# Reshaping a minibinder around a copper-domain histidine

A histidine, flanked by a proline and a threonine, sits in a loop of a blue (type 1) copper domain-containing protein from Halobacteria. That protein is the target of a 63-residue, three-helix minibinder.

Target: MAQDNPVSRRTALKLTGAAASTALVAGCSGGNGDGNGNGDSEDGIEIESGADIRFSGQTSSWDGLEPSSIEGESNPTLILTEGEDYTIGWTEGDGSGHNMQIRDDSGEVLDDLTTGEPVEEPDESQILEITANSDMATYRCEPHTGMEGDIQVE

Starting binder: SSLDPEMMAWYFYLYLKENGYKVDEDIKDIILEMIRQNPEAYKELYEKVRPEVIEKRKKRRKR

Predicted complex (target, then binder):
């Protein structure tokens, strides 16, 4: 039998009560996610084969650091060459916890392409080694929905 | 460091899921809005919830 200590059960009751109350009122529709990401990266940025791709993790975006073609771009669309190896990750943060995942078109994390539990201070664990393939659709921070960019594999 | 309401909401949502409550992404967004109205009110709860979620996630991946 799974046994929660009294504090854990009290905690669950507080969160559950809040959620139930709001669900009754909201009717669970019309959440207008502010999807006005004006940074149209429809024109992807070609990334040289073998490049080390690095970001600054900001709660609202992945801001490009390397290569120079993405420097200063928010959530750039990365054009990668199928079959080529890259590294991708983040080396600076904003004090919040972040991780990086490579996901497919369904939003599922591909294979084991995740840096794992979010961390506030990035180290080498936040750099993924990838071989580009056409299943790769996005790079994203798991907790922060605004930290997502597209991957286009040619 | 400053409080991150989206991070807090994410851990609260995971906590509910790990403890068998039926929740979805809409509930996470509602929790997020509650926290944004007064993040400090949820700080103590967050500090208790976060370690439990992390621990449970590690146990689920052990073999």

Every structure here, and every verdict on whether a substitution helps, harms or spares binding, is computed rather than measured.

The binder's N-terminal end meets the target loops bearing His144, Pro143 and Ser96, while its third helix reaches the acidic Glu117 and Glu142. Mostly hydrophobic binder residues also cradle a target helix from Thr11 to Thr22. Each mutant is made from, and compared with, the incumbent, the best design so far.

## The loops around His144 and Pro143

Given p.Met7Leu, the mutant is expected to surpass the starting design in binding. In helix 1, Met7 lies against target Gly97, Pro118 and Pro143. Leucine keeps only Pro143, and binder Tyr15 leaves target Thr11, so the contacts do not explain the gain. Perhaps the less flexible leucine costs less to hold in place. This mutant becomes the incumbent.

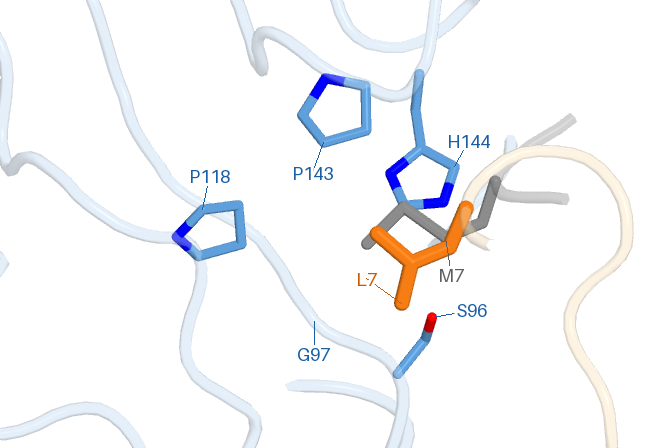
The p.Met7Leu site, with the old side chain gray, the new one orange, and target residues including Gly97, Pro118 and Pro143 blue. Dashes in these pictures mark polar contacts in a single prediction; some don't hold up in repeat predictions, and the text doesn't count them.

The p.Asp4Glu + p.Glu6Ala + p.Tyr11Ser + p.Arg57Glu mutant's engagement likely fades sharply. In the incumbent, Asp4 hydrogen-bonds to target Ser96 and His144, Glu6 to Thr145 and Tyr11 to Glu117, while Arg57 forms salt bridges with Glu117 and Glu142. The mutant cannot be placed reliably, but lost hydrogen bonds and repulsion between acids are plausible causes.

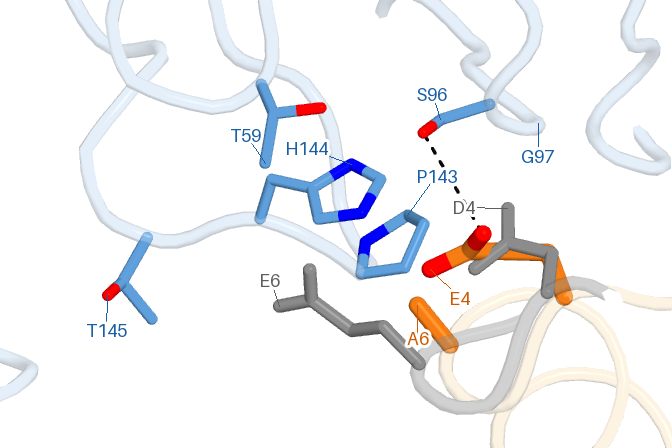
Binder p.Asp4Glu + p.Glu6Ala beside target Ser96, His144 and Thr145.

If the binder takes on p.Asp4Asn + p.Glu6Gln + p.Tyr15Thr + p.Asp26Ser, its engagement will likely be badly impaired. No trustworthy pose emerges. Binder Tyr15 and Asp26 have little contact to lose, so suspicion falls on turning the acids beside target His144 into neutral amides.

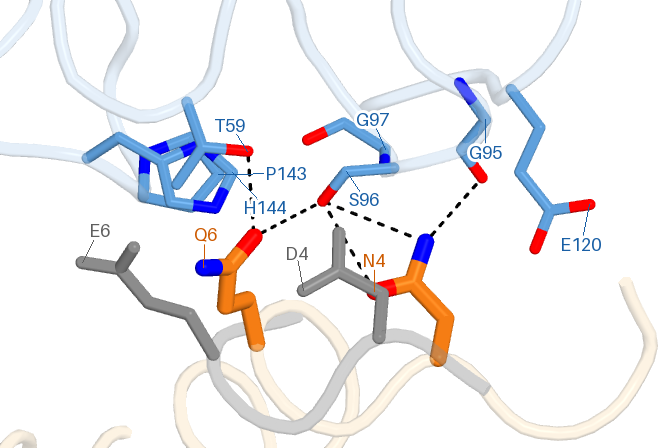
Binder p.Asp4Asn + p.Glu6Gln near target Ser96 and His144.

Carrying p.Trp10Val + p.Lys22Trp + p.Ile30Leu + p.Leu45Pro, the binder is predicted to bind far less readily. Its placement is uncertain. Valine probably cannot cover target Pro118, Glu142 and Pro143 as the Trp10 ring does, and proline may distort helix 3 where Leu45 meets target Thr11.

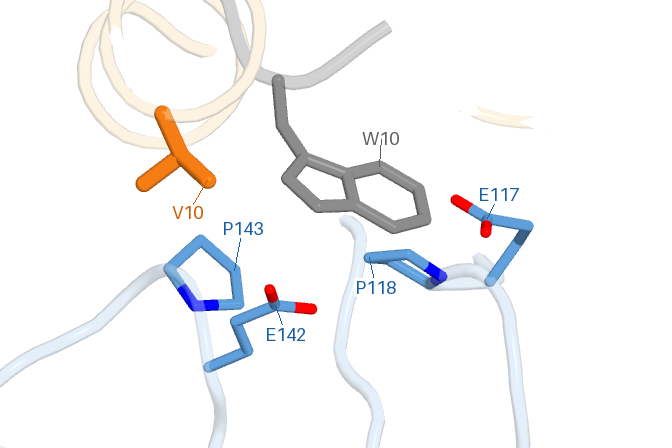
Binder p.Trp10Val with target Pro118, Glu142 and Pro143.

Given p.Glu6Ser + p.Val23Gln + p.Asp26His + p.Arg57Glu, binding is expected to fall far short of the incumbent's. The short Ser6 loses the hydrogen bonds to target Thr145, and Glu57 gives up the salt bridges to Glu117 and Glu142. The binder shifts, and its Tyr11 releases Glu117. Positions 23 and 26 stay off the target, making them less likely culprits.

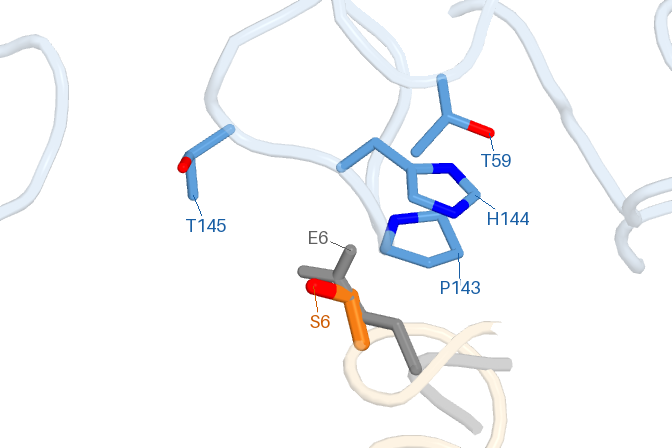
Binder p.Glu6Ser beside target Pro143, His144 and Thr145.

The p.Leu7Tyr + p.Tyr21Asn + p.Ile30His + p.Arg50Trp mutant's engagement likely drops steeply. Tyr7 reaches more of the target's loops than leucine does, but the polar Asn21 and His30 only graze its helix. The binder moves, and its Tyr11 and Ile54 lose target Glu117. Extra contact in one place apparently cannot repay these losses.

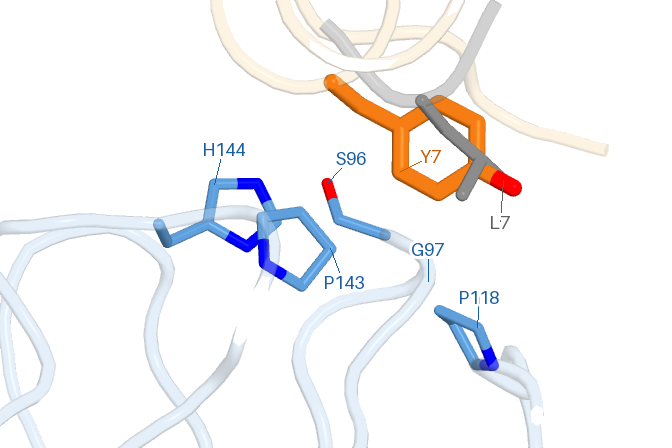
Binder p.Leu7Tyr among target Gly97, Pro118, Pro143 and His144.

## The binder's tail and the acidic patch

If the binder takes on p.Arg63Gln, its engagement will likely be preserved. The pose shifts, but neither side chain at this C-terminal position holds the target. The incumbent keeps Arg63.

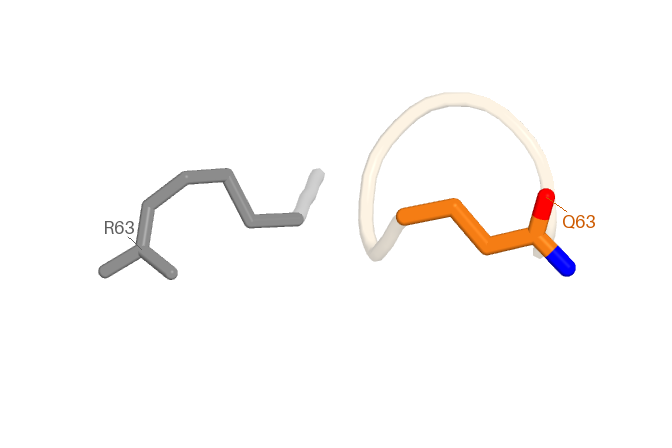
Binder p.Arg63Gln, with no target residue close enough to draw.

With p.Leu7Gly + p.Tyr11Arg + p.Asp26Leu + p.Arg57Glu, the binder is predicted to bind much less readily. Glycine removes the side chain resting on target Pro143, and both Tyr11 and Arg57, partners of target Glu117, are replaced. Arg11 could in principle pair with that acid, but there is no dependable pose to check.

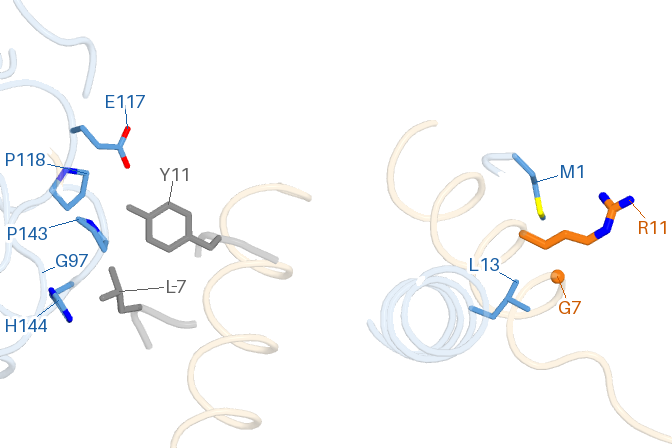
Binder p.Leu7Gly + p.Tyr11Arg, laid onto the incumbent's pose, near target Glu117, Pro118 and Pro143.

## Along the target helix

Given p.Ser2Asn + p.Ile27Thr + p.Ile30Met + p.Leu45Glu, the mutant is expected to equal the incumbent in binding. In a shifted pose, Glu45 keeps leucine's contact with target Thr11, hydrogen-bonds to it and reaches Val7, while the smaller Thr27 nearly lets go of target Ala19. Gains and losses may cancel, and the incumbent stays.

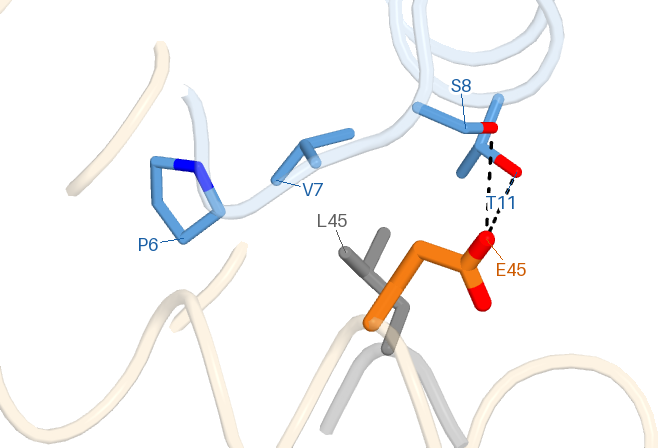
Binder p.Leu45Glu beside target Val7 and Thr11.

The p.Ile30Met mutant's engagement likely remains steady. Ile30, in helix 2, rests on target Thr22. As the pose adjusts, the longer methionine also spans Ala19 and Ala23, to no evident benefit, and it is not adopted.

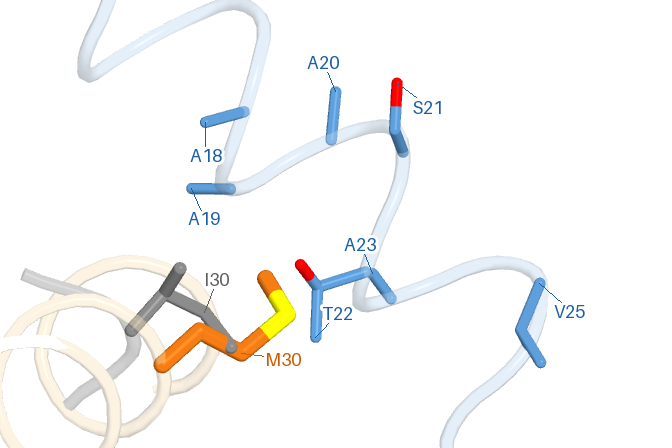
Binder p.Ile30Met against target Ala19, Thr22 and Ala23.

If the binder takes on p.Val23Ala + p.Ile27Thr + p.Ile30Met + p.Glu44Asp, its engagement will likely be unchanged. Met30 picks up target Ala19 as Thr27 withdraws from it, while positions 23 and 44 remain out of contact. The repositioned binder gains a hydrogen bond from Tyr15 to the target's Ser8 backbone, yet the incumbent stands.

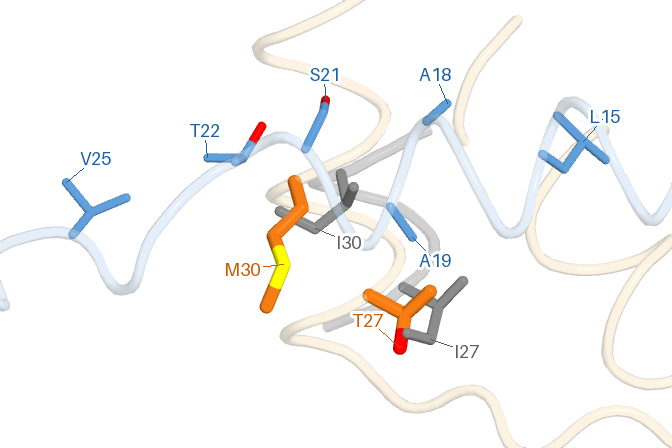
Binder p.Ile27Thr + p.Ile30Met near target Ala19 and Thr22.

Bearing p.Asp4Pro + p.Tyr21Phe + p.Lys28Glu + p.Ile54Val, the binder is predicted to bind far less readily. No convincing pose is found. The substitutions facing target Ala12 and Glu117, at 21 and 54, are conservative. Likelier causes are proline's inability to reproduce Asp4's hydrogen bonds, or the charge reversal at 28, near target Thr145.

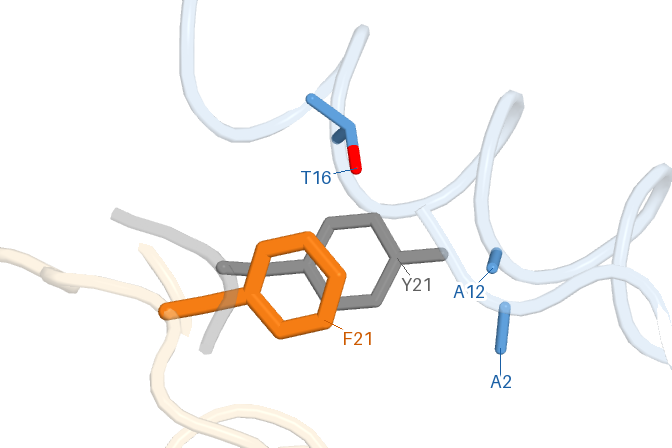
Binder p.Tyr21Phe, laid onto the incumbent's pose, beside target Ala12 and Thr16.

## The proline-bearing loops and their outskirts

Given p.Trp10Phe + p.Ile27Thr + p.Lys28Arg + p.Leu45Glu, the mutant is expected to outdo the incumbent in binding. Phe10 keeps target Glu142 and Pro143 but vacates Pro118. Where Lys28 only brushes target Thr145, Arg28 hydrogen-bonds to the Pro143 backbone. Thr27 leaves target Ala19, and Glu45 stays on Thr11.

The binder resettles, and its Arg50 gains a hydrogen bond to the target's Pro118 backbone and a salt bridge with Glu120. The smaller ring may make room for this, though no substitution can be credited alone. All four enter the new incumbent.

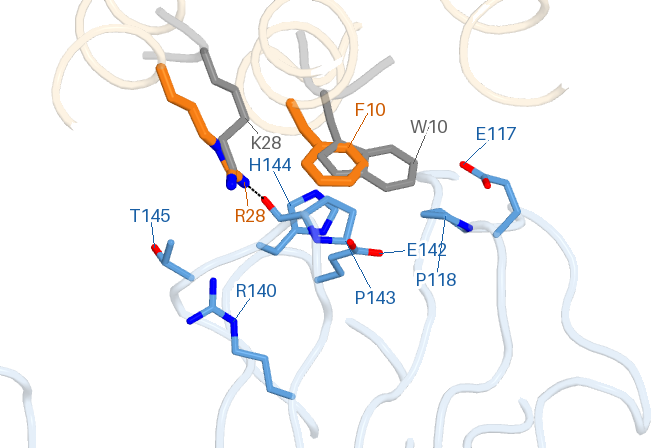
Binder p.Trp10Phe + p.Lys28Arg around target Pro118, Glu142 and Pro143.

On this background, the p.Arg63Gln mutant's engagement likely holds steady. Binder Glu6 gains a contact with target Pro143, but position 63 still has no lasting partner, and the substitution is left behind.

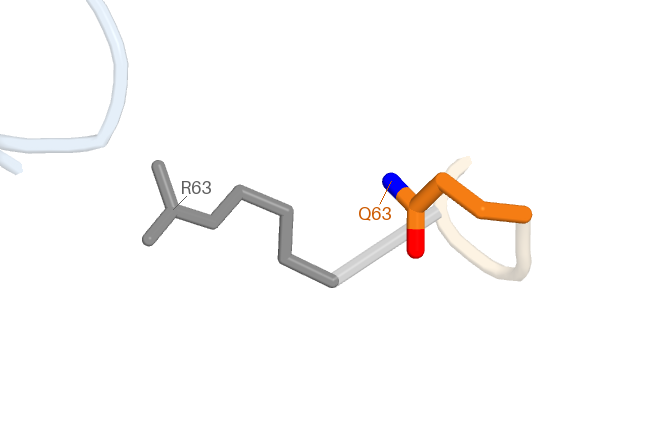
Binder p.Arg63Gln, with the old binder laid onto the new pose and no target residue in range.

If the binder takes on p.Asp4Ala + p.Leu7Tyr + p.Leu16Tyr + p.Ile54Asn, its engagement will likely be severely impaired. Alanine cannot supply the side-chain hydrogen bonds to target Ser96 and His144, and the tyrosines may crowd the leucines' sites at target Pro143 and Ala12. Asn54 also replaces the hydrophobic group against target Glu117. Without a reliable pose, the cause stays open.

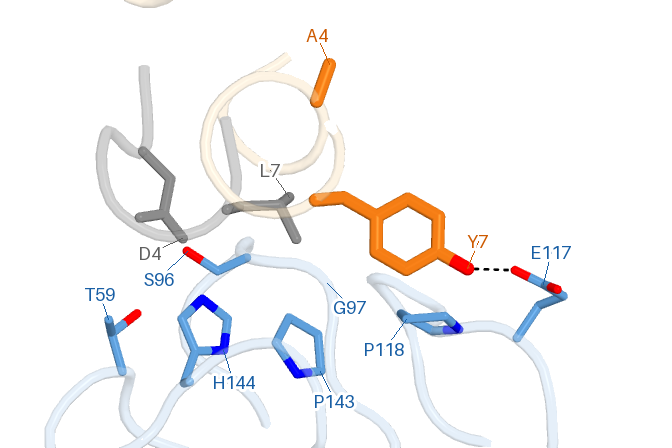
Binder p.Asp4Ala + p.Leu7Tyr near target Ser96, Pro143 and His144.

With p.Leu7Glu alone, the binder is predicted to bind less readily. Glutamate trades leucine's packing against target Gly97 and Pro143 for a hydrogen bond to the Gly97 backbone. The binder shifts, and its Arg50 loses target Pro118 and Glu120. This spot seems to prefer a nonpolar side chain, and Leu7 stays.

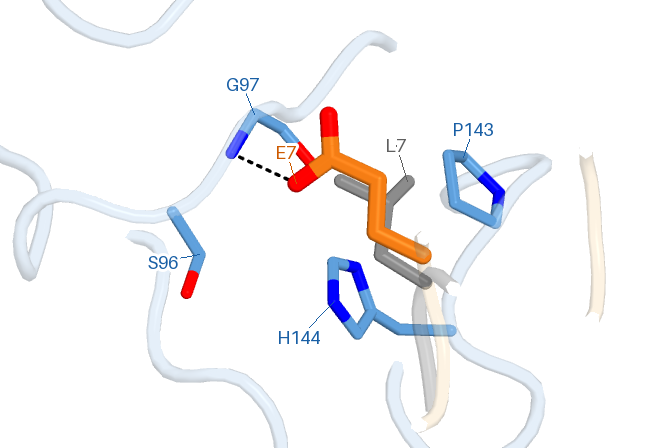
Binder p.Leu7Glu beside target Gly97 and Pro143.

## Helices 2 and 3 of the binder

Given p.Arg61Ala, the mutant is expected to match the incumbent in binding. Alanine removes a salt bridge from helix 3 to target Glu117, perhaps a redundant one because binder Arg57 pairs with the same acid. The incumbent is unchanged.

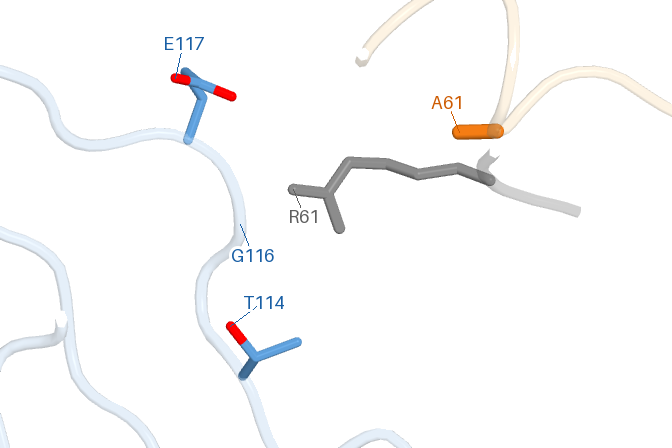
Binder p.Arg61Ala near target Glu117.

The p.Val23Ala + p.Ile30Met + p.Ile54Val + p.Arg61Ala mutant's engagement likely intensifies. Met30 lies against target Ala18 and Thr22 in place of isoleucine's contact with Ala19. Val54 keeps target Glu117, Ala61 loses it, and position 23 remains free. Met30 and Ala61 each look neutral alone, so the gain may reflect Val54 or the combination; the contacts do not settle it. This mutant becomes the incumbent.

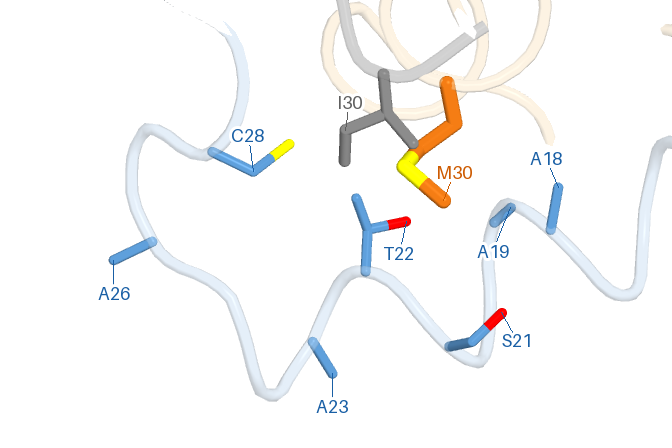
Binder p.Ile30Met against target Ala18, Ala19 and Thr22.

If the binder takes on p.Glu47Leu, its engagement will likely be preserved. Neither side chain at this helix 3 position makes lasting target contact. Binder Met34 gains a contact with target Leu15, but the incumbent remains.

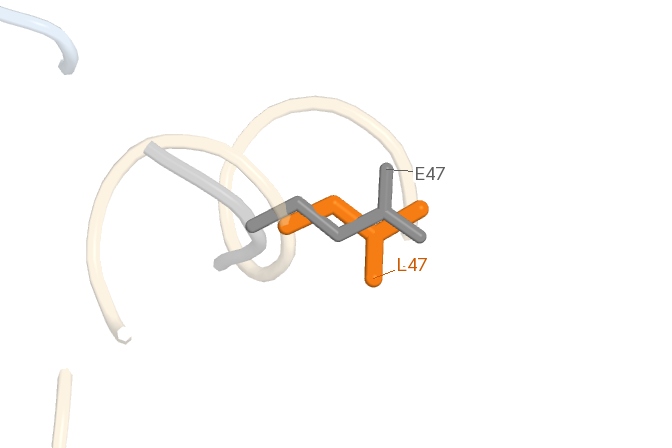
Binder p.Glu47Leu, with no target residue near enough to show.

## The whole interface

The best design carries p.Met7Leu + p.Trp10Phe + p.Val23Ala + p.Ile27Thr + p.Lys28Arg + p.Ile30Met + p.Leu45Glu + p.Ile54Val + p.Arg61Ala. It is predicted to bind far better than the start, through a confidently modelled interface.

Final binder: SSLDPELMAFYFYLYLKENGYKADEDTRDMILEMIRQNPEAYKEEYEKVRPEVVEKRKKRAKR

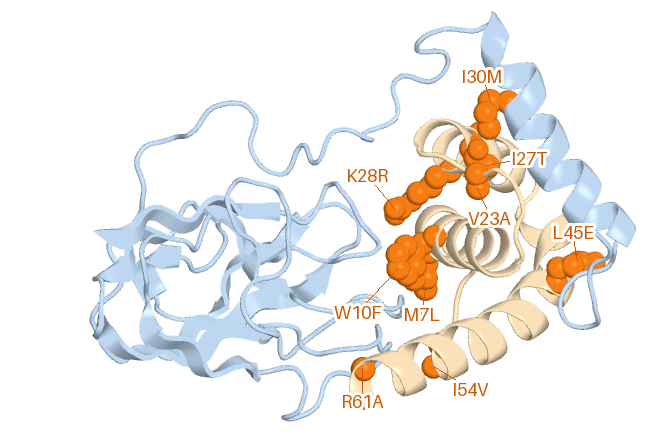
The final complex, with the target pale blue, the binder pale orange and side chains that differ from the start as orange spheres.

At the target's loops, the predictions favor binder acids at 4 and 6 to hydrogen-bond with Ser96, His144 and Thr145, with leucine at 7 and an aromatic ring at 10 against Pro143. They also favor binder Tyr11 and Arg57 at target Glu117, a branched hydrophobic residue at 54, and arginines at 28 and 50 to reach the backbones of target Pro143 and Pro118. Of these preferences, only position 7 is isolated by single substitutions.

Along the target helix, the favored surface is largely hydrophobic, built from binder Phe12, Leu16, Tyr21, Ile31, Met34 and methionine or isoleucine at 30. Positions 27, 45, 47, 61 and 63 tolerate some change. The predictions argue against glutamate at 7 and, less directly, against glycine or tyrosine there, replacing Asp4 or Glu6, putting proline into helix 3, or presenting an acid at 57 to the target's glutamates.